# A minibinder for a green algal LAGLIDADG homing endonuclease domain-containing protein

Target sequence: MNFQTRYQKILDQFDQVSPQITTKYKYFLAGFIEGEGSCCIFIKMRKNQSIRIDPEFNISQHRDGIVHLIACMNLFKTGNICFKTASRNTFVFKITNRTALQEKLIPYYKKYVLPYTCKHKKYSFQLFVSIINLLQQKVHLNPENFALKILPLVYQMNLHKGKSRKWS

Starting binder: MKIKEIDEETSKGTLKEQKRNQAYAIIRLYVEGFGPNRKNEDLDLTKEESKELYKEFTKRLKKLMKQ

Predicted structure:
Amino acid sequence: MNFQTRYQKILDQFDQVSPQITTKYKYFLAGFIEGEGSCCIFIKMRKNQSIRIDPEFNISQHRDGIVHLIACMNLFKTGNICFKTASRNTFVFKITNRTALQEKLIPYYKKYVLPYTCKHKKYSFQLFVSIINLLQQKVHLNPENFALKILPLVYQMNLHKGKSRKWS
Amino acid sequence: MKIKEIDEETSKGTLKEQKRNQAYAIIRLYVEGFGPNRKNEDLDLTKEESKELYKEFTKRLKKLMKQ
Repeated sequence: MNFQTRYQKILDQFDQVSPQITTKYKYFLAGFIEGEGSCCIFIKMRKNQSIRIDPEFNISQHRDGIVHLIACMNLFKTGNICFKTASRNTFVFKITNRTALQEKLIPYYKKYVLPYTCKHKKYSFQLFVSIINLLQQKVHLNPENFALKILPLVYQMNLHKGKSRKWS
Repeated sequence: MKIKEIDEETSKGTLKEQKRNQAYAIIRLYVEGFGPNRKNEDLDLTKEESKELYKEFTKRLKKLMKQ
């Protein structure tokens, strides 16, 4: 299913019209993304020592905020909106495709979000970009390179993430 | 995860196999101690258990880097 068909189904599902993304709206969404968006690296180790590493950008919102998630989907021309399984009224906008992260999310974030965010978020985002570049070079397929080259970056990216909410 | 089981697993085989298994152990320590634990509430670790896993993660990472 191509993006435009998926996007139209989302509009129909939530009874919304497609928003126009003006320059002012791009800057509003940059503030929204800075505050509510999350750049994450998920790592799972399956049986037989199979390793899965998945970069993701996501934003969770209550149903009342669905217009902002739809605006992000239109802005990036990628991603999807799903139910959050723990809640019936919470939705998540996700970008999980590595090429889409590189070509759509990252350029926008660098231009509109990074100039207005704090030092540790800038550093965390740069680590996110570096990790995605290493994954595209297949560095993670060798477990020694995964442990030596990728894990230190993932640890550093997450070191202070969310600490203003939990601990120092 | 048990330290004795990790030590047994990482001591088996050729030197190449030992390094590979050390790397897998480091990845597993990260996943169980820090990765999902910071973003995923499904992990059932105490604060003390997380600190011990971090110490083991760091120790083993340094050892692997020197080889």

The site joins a helical patch of the target, from P143 to N158, to strand residues including I43, M45, Q49 and I51. The 67-residue binder lays helix 2 across both parts, while helix 3 meets the target's L148, L151 and Y155.

None of these binders has been made or assayed, so all structures and outcomes are computed. Each round mutates the reference, the best binder so far.

## Helix 2 and its surroundings

### Round 1

Problem: Evaluate the effect of E9->S, R38->D and K39->D on affinity for the target.

Solution: Predicted affinity drops sharply, and the reference stays. E9 in helix 1 originally hydrogen-bonds to target Q49. In the loop, R38 only grazes target K166 and K39 has no lasting contact. The variant cannot be placed reliably, leaving the lost side chain and the charge reversals as inseparable suspects.

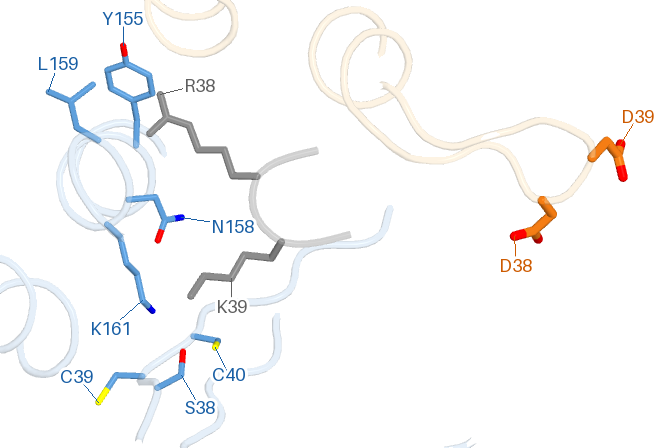
R38->D and K39->D overlaid on the reference pose near target S38, C39, C40 and K161, with old side chains gray, new ones orange and target residues blue. The close-ups each come from a single predicted structure, whose polar contacts are dashed; the text counts only contacts that most of the models share.

### Round 2

Problem: Rank Y30->F against the reference: which binds more strongly?

Solution: The variant is predicted to be stronger and becomes the reference. Both helix 2 rings rest against target I43, L151, V154 and Y155. Dropping the hydroxyl may suit this greasy patch in the present pose, but the unchanged contacts do not explain the gain.

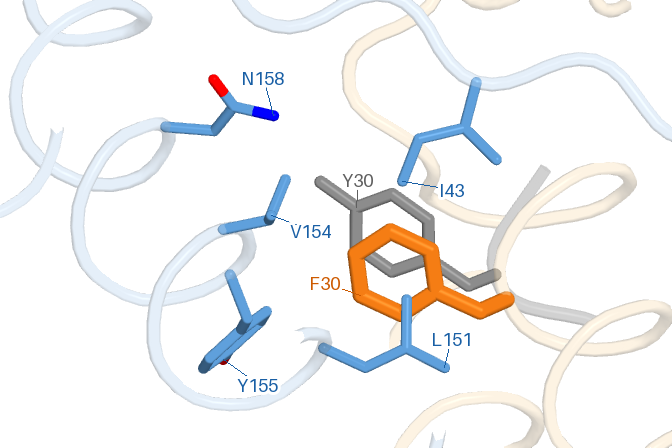
Y30->F beside target I43, L151, V154, Y155 and N158.

### Round 3

Problem: Can the variant with E9->L, Y24->A and I26->D out-bind the reference?

Solution: No, it is predicted to fall far short, with no dependable pose. E9 is already off the target in this reference, but in helix 2, Y24 covers target M45, I51 and P143, and I26 touches target A147. Removing a ring and putting a charge against nonpolar surface could each be costly.

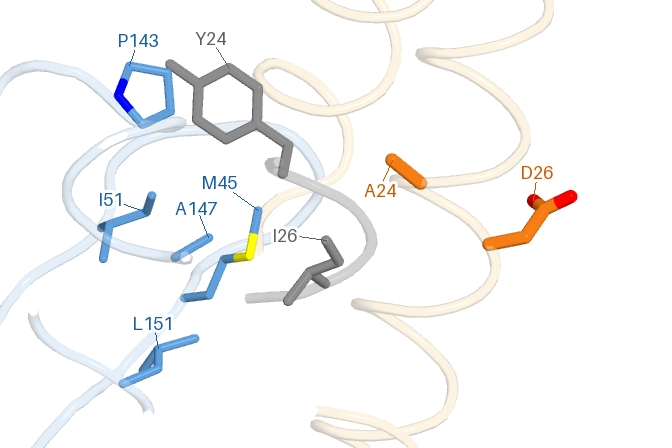
Y24->A and I26->D overlaid on the reference pose near target M45, I51, P143 and A147.

### Round 4

Problem: Is I26->W likely to strengthen binding?

Solution: No, predicted binding is much weaker. Tryptophan keeps target A147 and reaches L151. Helix 3 gains contacts with target P152, L148 and E144, but binder K19 leaves target E144 and binder L64 leaves L148. The bulky ring probably disturbs the fit despite touching more surface.

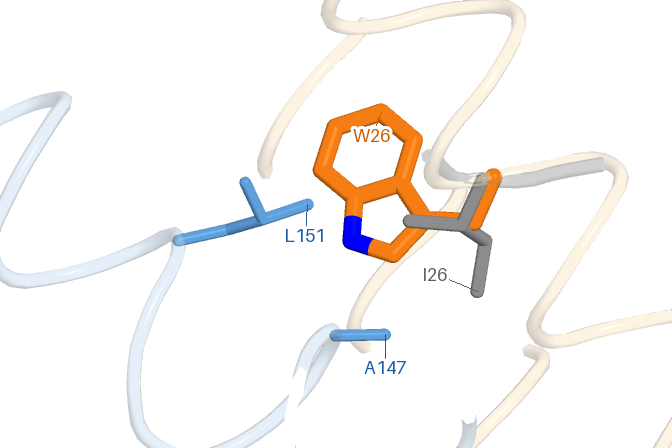
I26->W beside target A147 and L151.

### Round 5

Problem: Evaluate the effect of I6->V, Q22->V and F30->Y on affinity.

Solution: Predicted affinity increases, and this variant becomes the reference. Positions 6 (helix 1) and 22 (helix 2) stay off the target. Y30 gives up target I43 and hydrogen-bonds to N158. As the binder resettles, R20 makes a backbone hydrogen bond with target E144, L61 meets E144 and K62 meets L148, while I27 leaves target P143 and L64 leaves L148. No single mutation can take the credit.

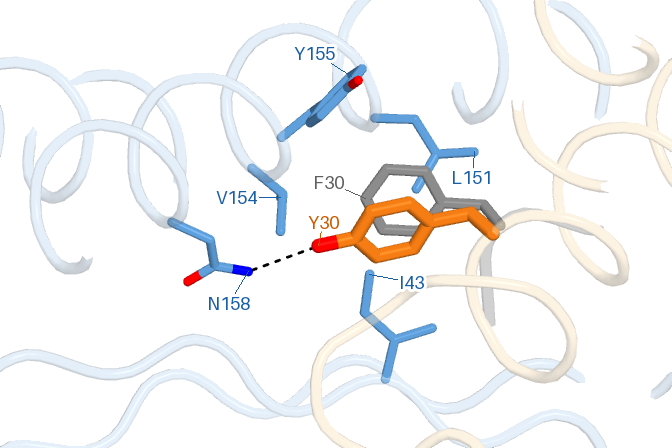
F30->Y beside target I43, L151, V154, Y155 and N158.

### Round 6

Problem: Rank the variant with Y30->F, E41->S and S50->A against the reference.

Solution: They look equivalent in the prediction, so the reference stays. F30 keeps target L151, V154 and Y155 but cannot hydrogen-bond to N158, and binder Y54 slips off Y155. Positions 41 (loop) and 50 (helix 3) remain clear of the target. The hydroxyl seems dispensable here.

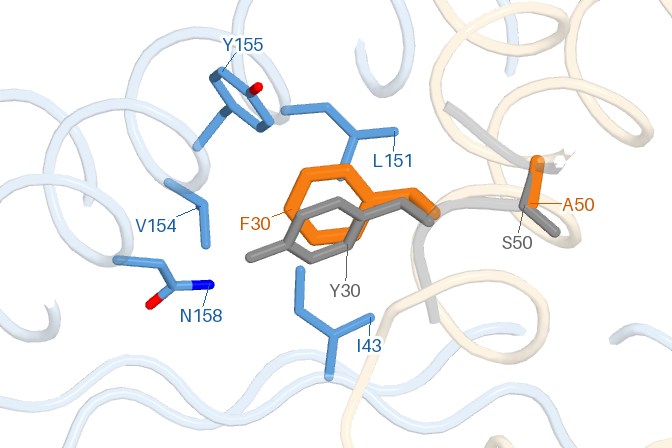
Y30->F and S50->A, with target L151, V154, Y155 and N158.

## Helix 3, the loop and the adjoining helix 2

### Round 7

Problem: Can the Y54->V variant out-bind the reference?

Solution: No, it is predicted to fall short. Valine cannot reach from helix 3 to target Y155, and binder Y30 loses its bond to target N158. Round 6 tolerates both losses, so the ring may also support the binder's own structure.

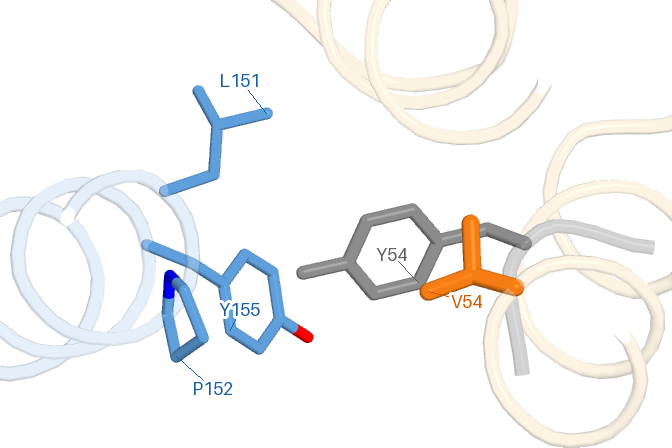
Y54->V near target L151, P152 and Y155.

### Round 8

Problem: Is N40->E likely to strengthen binding?

Solution: No, it is predicted to be neutral and is not kept. Neither side chain at this loop position engages the target, so the added charge presumably sits in solvent.

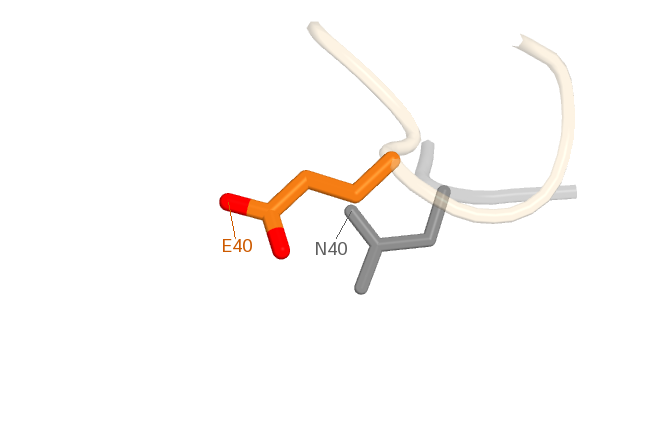
N40->E, with no target residue near enough to draw.

### Round 9

Problem: Evaluate the effect of Y30->F, V31->I and N40->E on affinity.

Solution: No discernible effect is predicted, and the reference stays. In helix 2, the longer I31 extends from target I43 to K44 and M45, while E40 touches nothing on the target. F30 lacks the bond to target N158, and binder I27 and Y54 lose target A147 and Y155, respectively. Gains and losses may cancel.

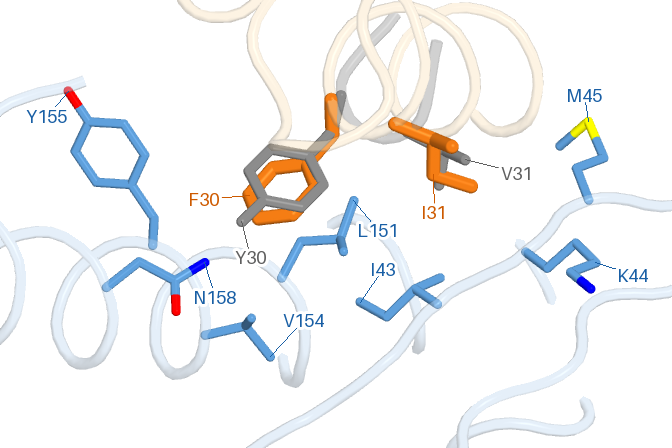
Y30->F and V31->I beside target I43, K44, M45, Y155 and N158.

### Round 10

Problem: Rank the variant with R20->F, F34->R and L61->F against the reference.

Solution: The reference is predicted to bind far more strongly, and the variant finds no credible pose. In the reference, R20 has its backbone hydrogen bond with target E144, loop residue F34 leans on target Y155, and L61 in helix 3 fits against target E144 and L148. Losing an aromatic contact or crowding a snug one could be responsible.

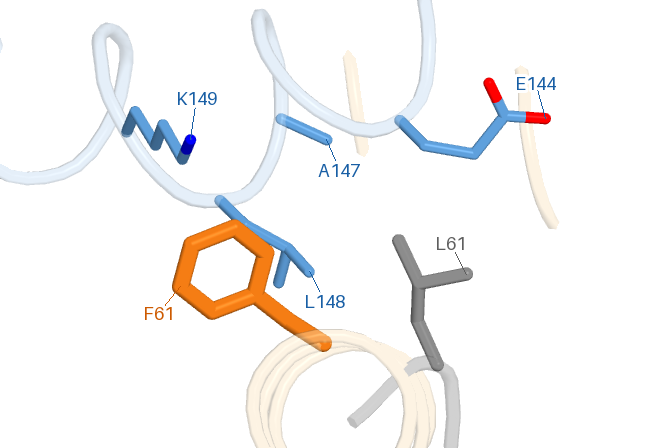
L61->F overlaid on the reference pose near target E144, A147, L148 and K149.

### Round 11

Problem: Can the variant with E9->I, V31->I and F34->Y out-bind the reference?

Solution: No, its predicted binding is weaker. Position 9 stays off the target, I31 again adds target K44 and M45, and Y34 keeps target Y155, which binder Y54 loses. Round 9 tolerates both I31 and that loss, so suspicion leans toward I9 or Y34, though the contacts cannot settle it.

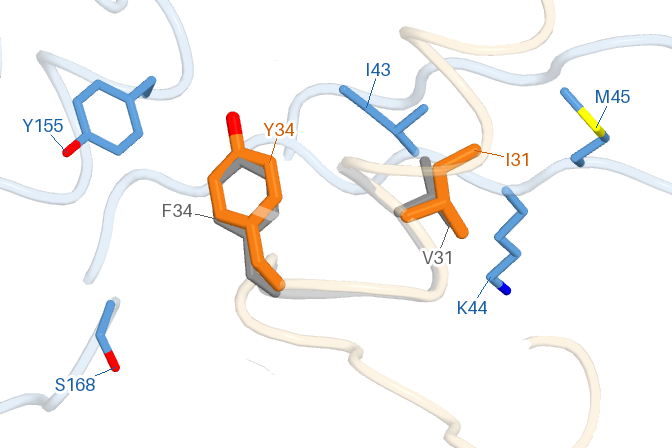
V31->I and F34->Y beside target I43, K44, M45 and Y155.

### Round 12

Problem: Is G35->Q likely to strengthen binding?

Solution: No, it is predicted to be neutral and is not kept. Where glycine makes no contact, glutamine hydrogen-bonds to the backbone of target I43, and binder P36 meets target N158. A bond at the exposed rim may merely replace one with water.

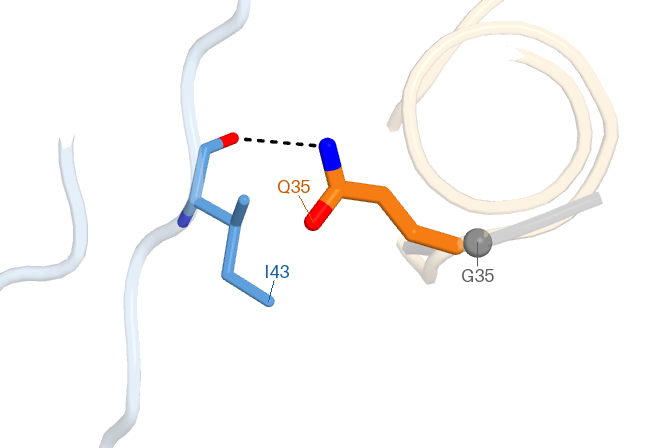
G35->Q beside target I43.

### Round 13

Problem: Evaluate the effect of L61->Y on affinity.

Solution: Predicted affinity falls steeply. Tyrosine keeps target E144 and L148 and hydrogen-bonds to E144. Although binder I27 regains target P143, K19 and R20 lose target E144, and A23 loses P143. The ring probably displaces the start of helix 2, which would also fit the result with F61 in round 10.

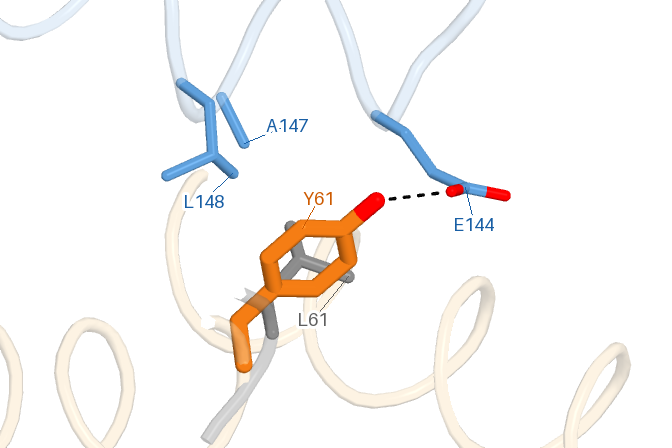
L61->Y beside target E144, A147 and L148.

## The nonpolar face of helix 2

### Round 14

Problem: Rank I26->V against the reference: which binds more strongly?

Solution: Neither has a predicted edge, so I26 stays. Valine still touches target A147. Taken with the tryptophan result, this suggests that a modest aliphatic side chain suffices.

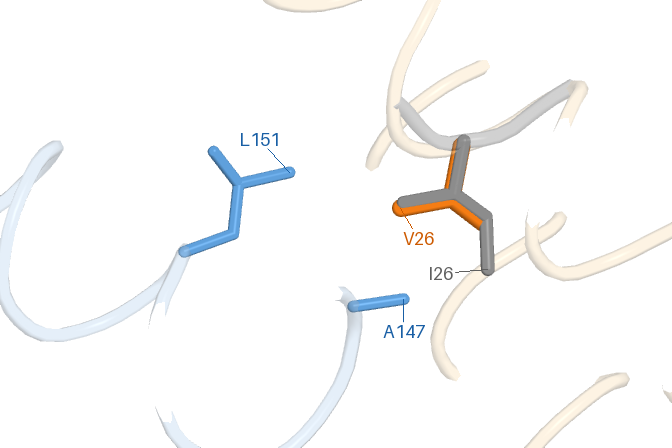
I26->V beside target A147 and L151.

### Round 15

Problem: Can the variant with S11->K, Y30->F and T46->S out-bind the reference?

Solution: No, a tie is predicted, and the reference stays. Positions 11 (helix 1) and 46 (loop) remain off the target. F30 trades the bond to target N158 for contact with W167, and binder Y54 leaves target Y155. Again, either ring appears adequate.

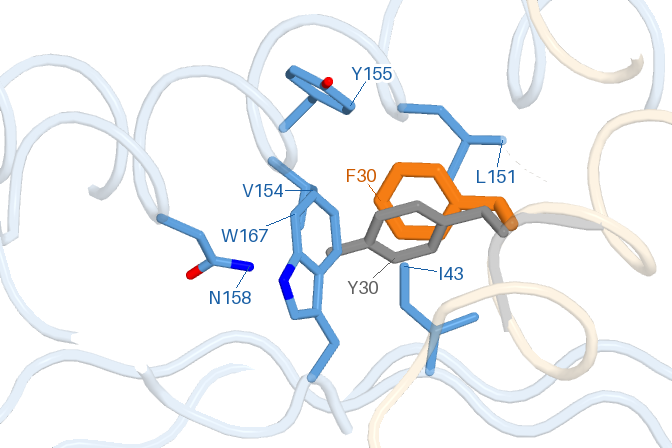
Y30->F beside target L151, V154, Y155, N158 and W167.

### Round 16

Problem: Is I27->V likely to strengthen binding?

Solution: No, the prediction is neutral, so I27 stays. Valine keeps target I51 and F146, gives up A147 and L151, and picks up M45. This broad nonpolar patch seems to accommodate either side chain.

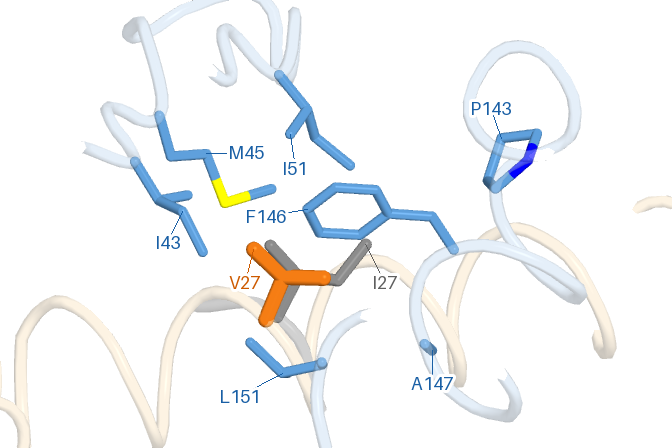
I27->V among target M45, I51, F146, A147 and L151.

### Round 17

Problem: Evaluate the effect of Y24->L on affinity.

Solution: Predicted affinity is essentially unchanged, and Y24 stays. Leucine keeps target M45 and P143 and exchanges I51 for Q49. Nonpolar bulk may matter more here than an aromatic ring.

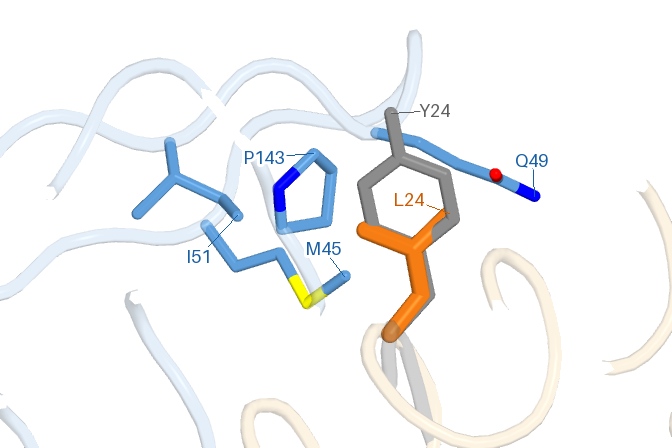
Y24->L beside target M45, Q49, I51 and P143.

## What the target wants

The best design comes from round 5: MKIKEVDEETSKGTLKEQKRNVAYAIIRLYVEGFGPNRKNEDLDLTKEESKELYKEFTKRLKKLMKQ

It has a confidently modelled interface and is predicted to bind far better than the start. Because position 30 returns to tyrosine, the only net mutations are I6->V and Q22->V. Neither touches the target, so the pair presumably acts through the binder's shape or seating.

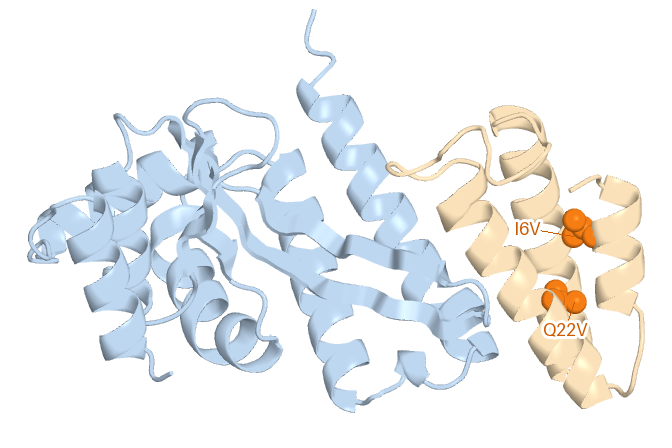
The final complex, with the target pale blue, the binder pale orange and the side chains of I6->V and Q22->V as orange spheres.

The predictions favor a nonpolar helix 2 face. This means tyrosine or leucine at 24 against target M45 and P143, and isoleucine or valine at 26 against A147 and at 27 against I51 and F146. Position 30 takes either tyrosine or phenylalanine against target L151, V154 and Y155, and V31 covers target I43.

Around that core, they favor keeping binder F34 and Y54 beside target Y155, L61 against target E144 and L148, and K19, R20 and A23 seated by target P143 and E144. They argue against large rings at 26 or 61 and against shrinking Y54 to valine. Less certainly, since the mutations come in groups, they discourage alanine at 24 and acidic residues at 26, 38 and 39. An extra hydrogen bond is not worth disturbing the fit of helix 2.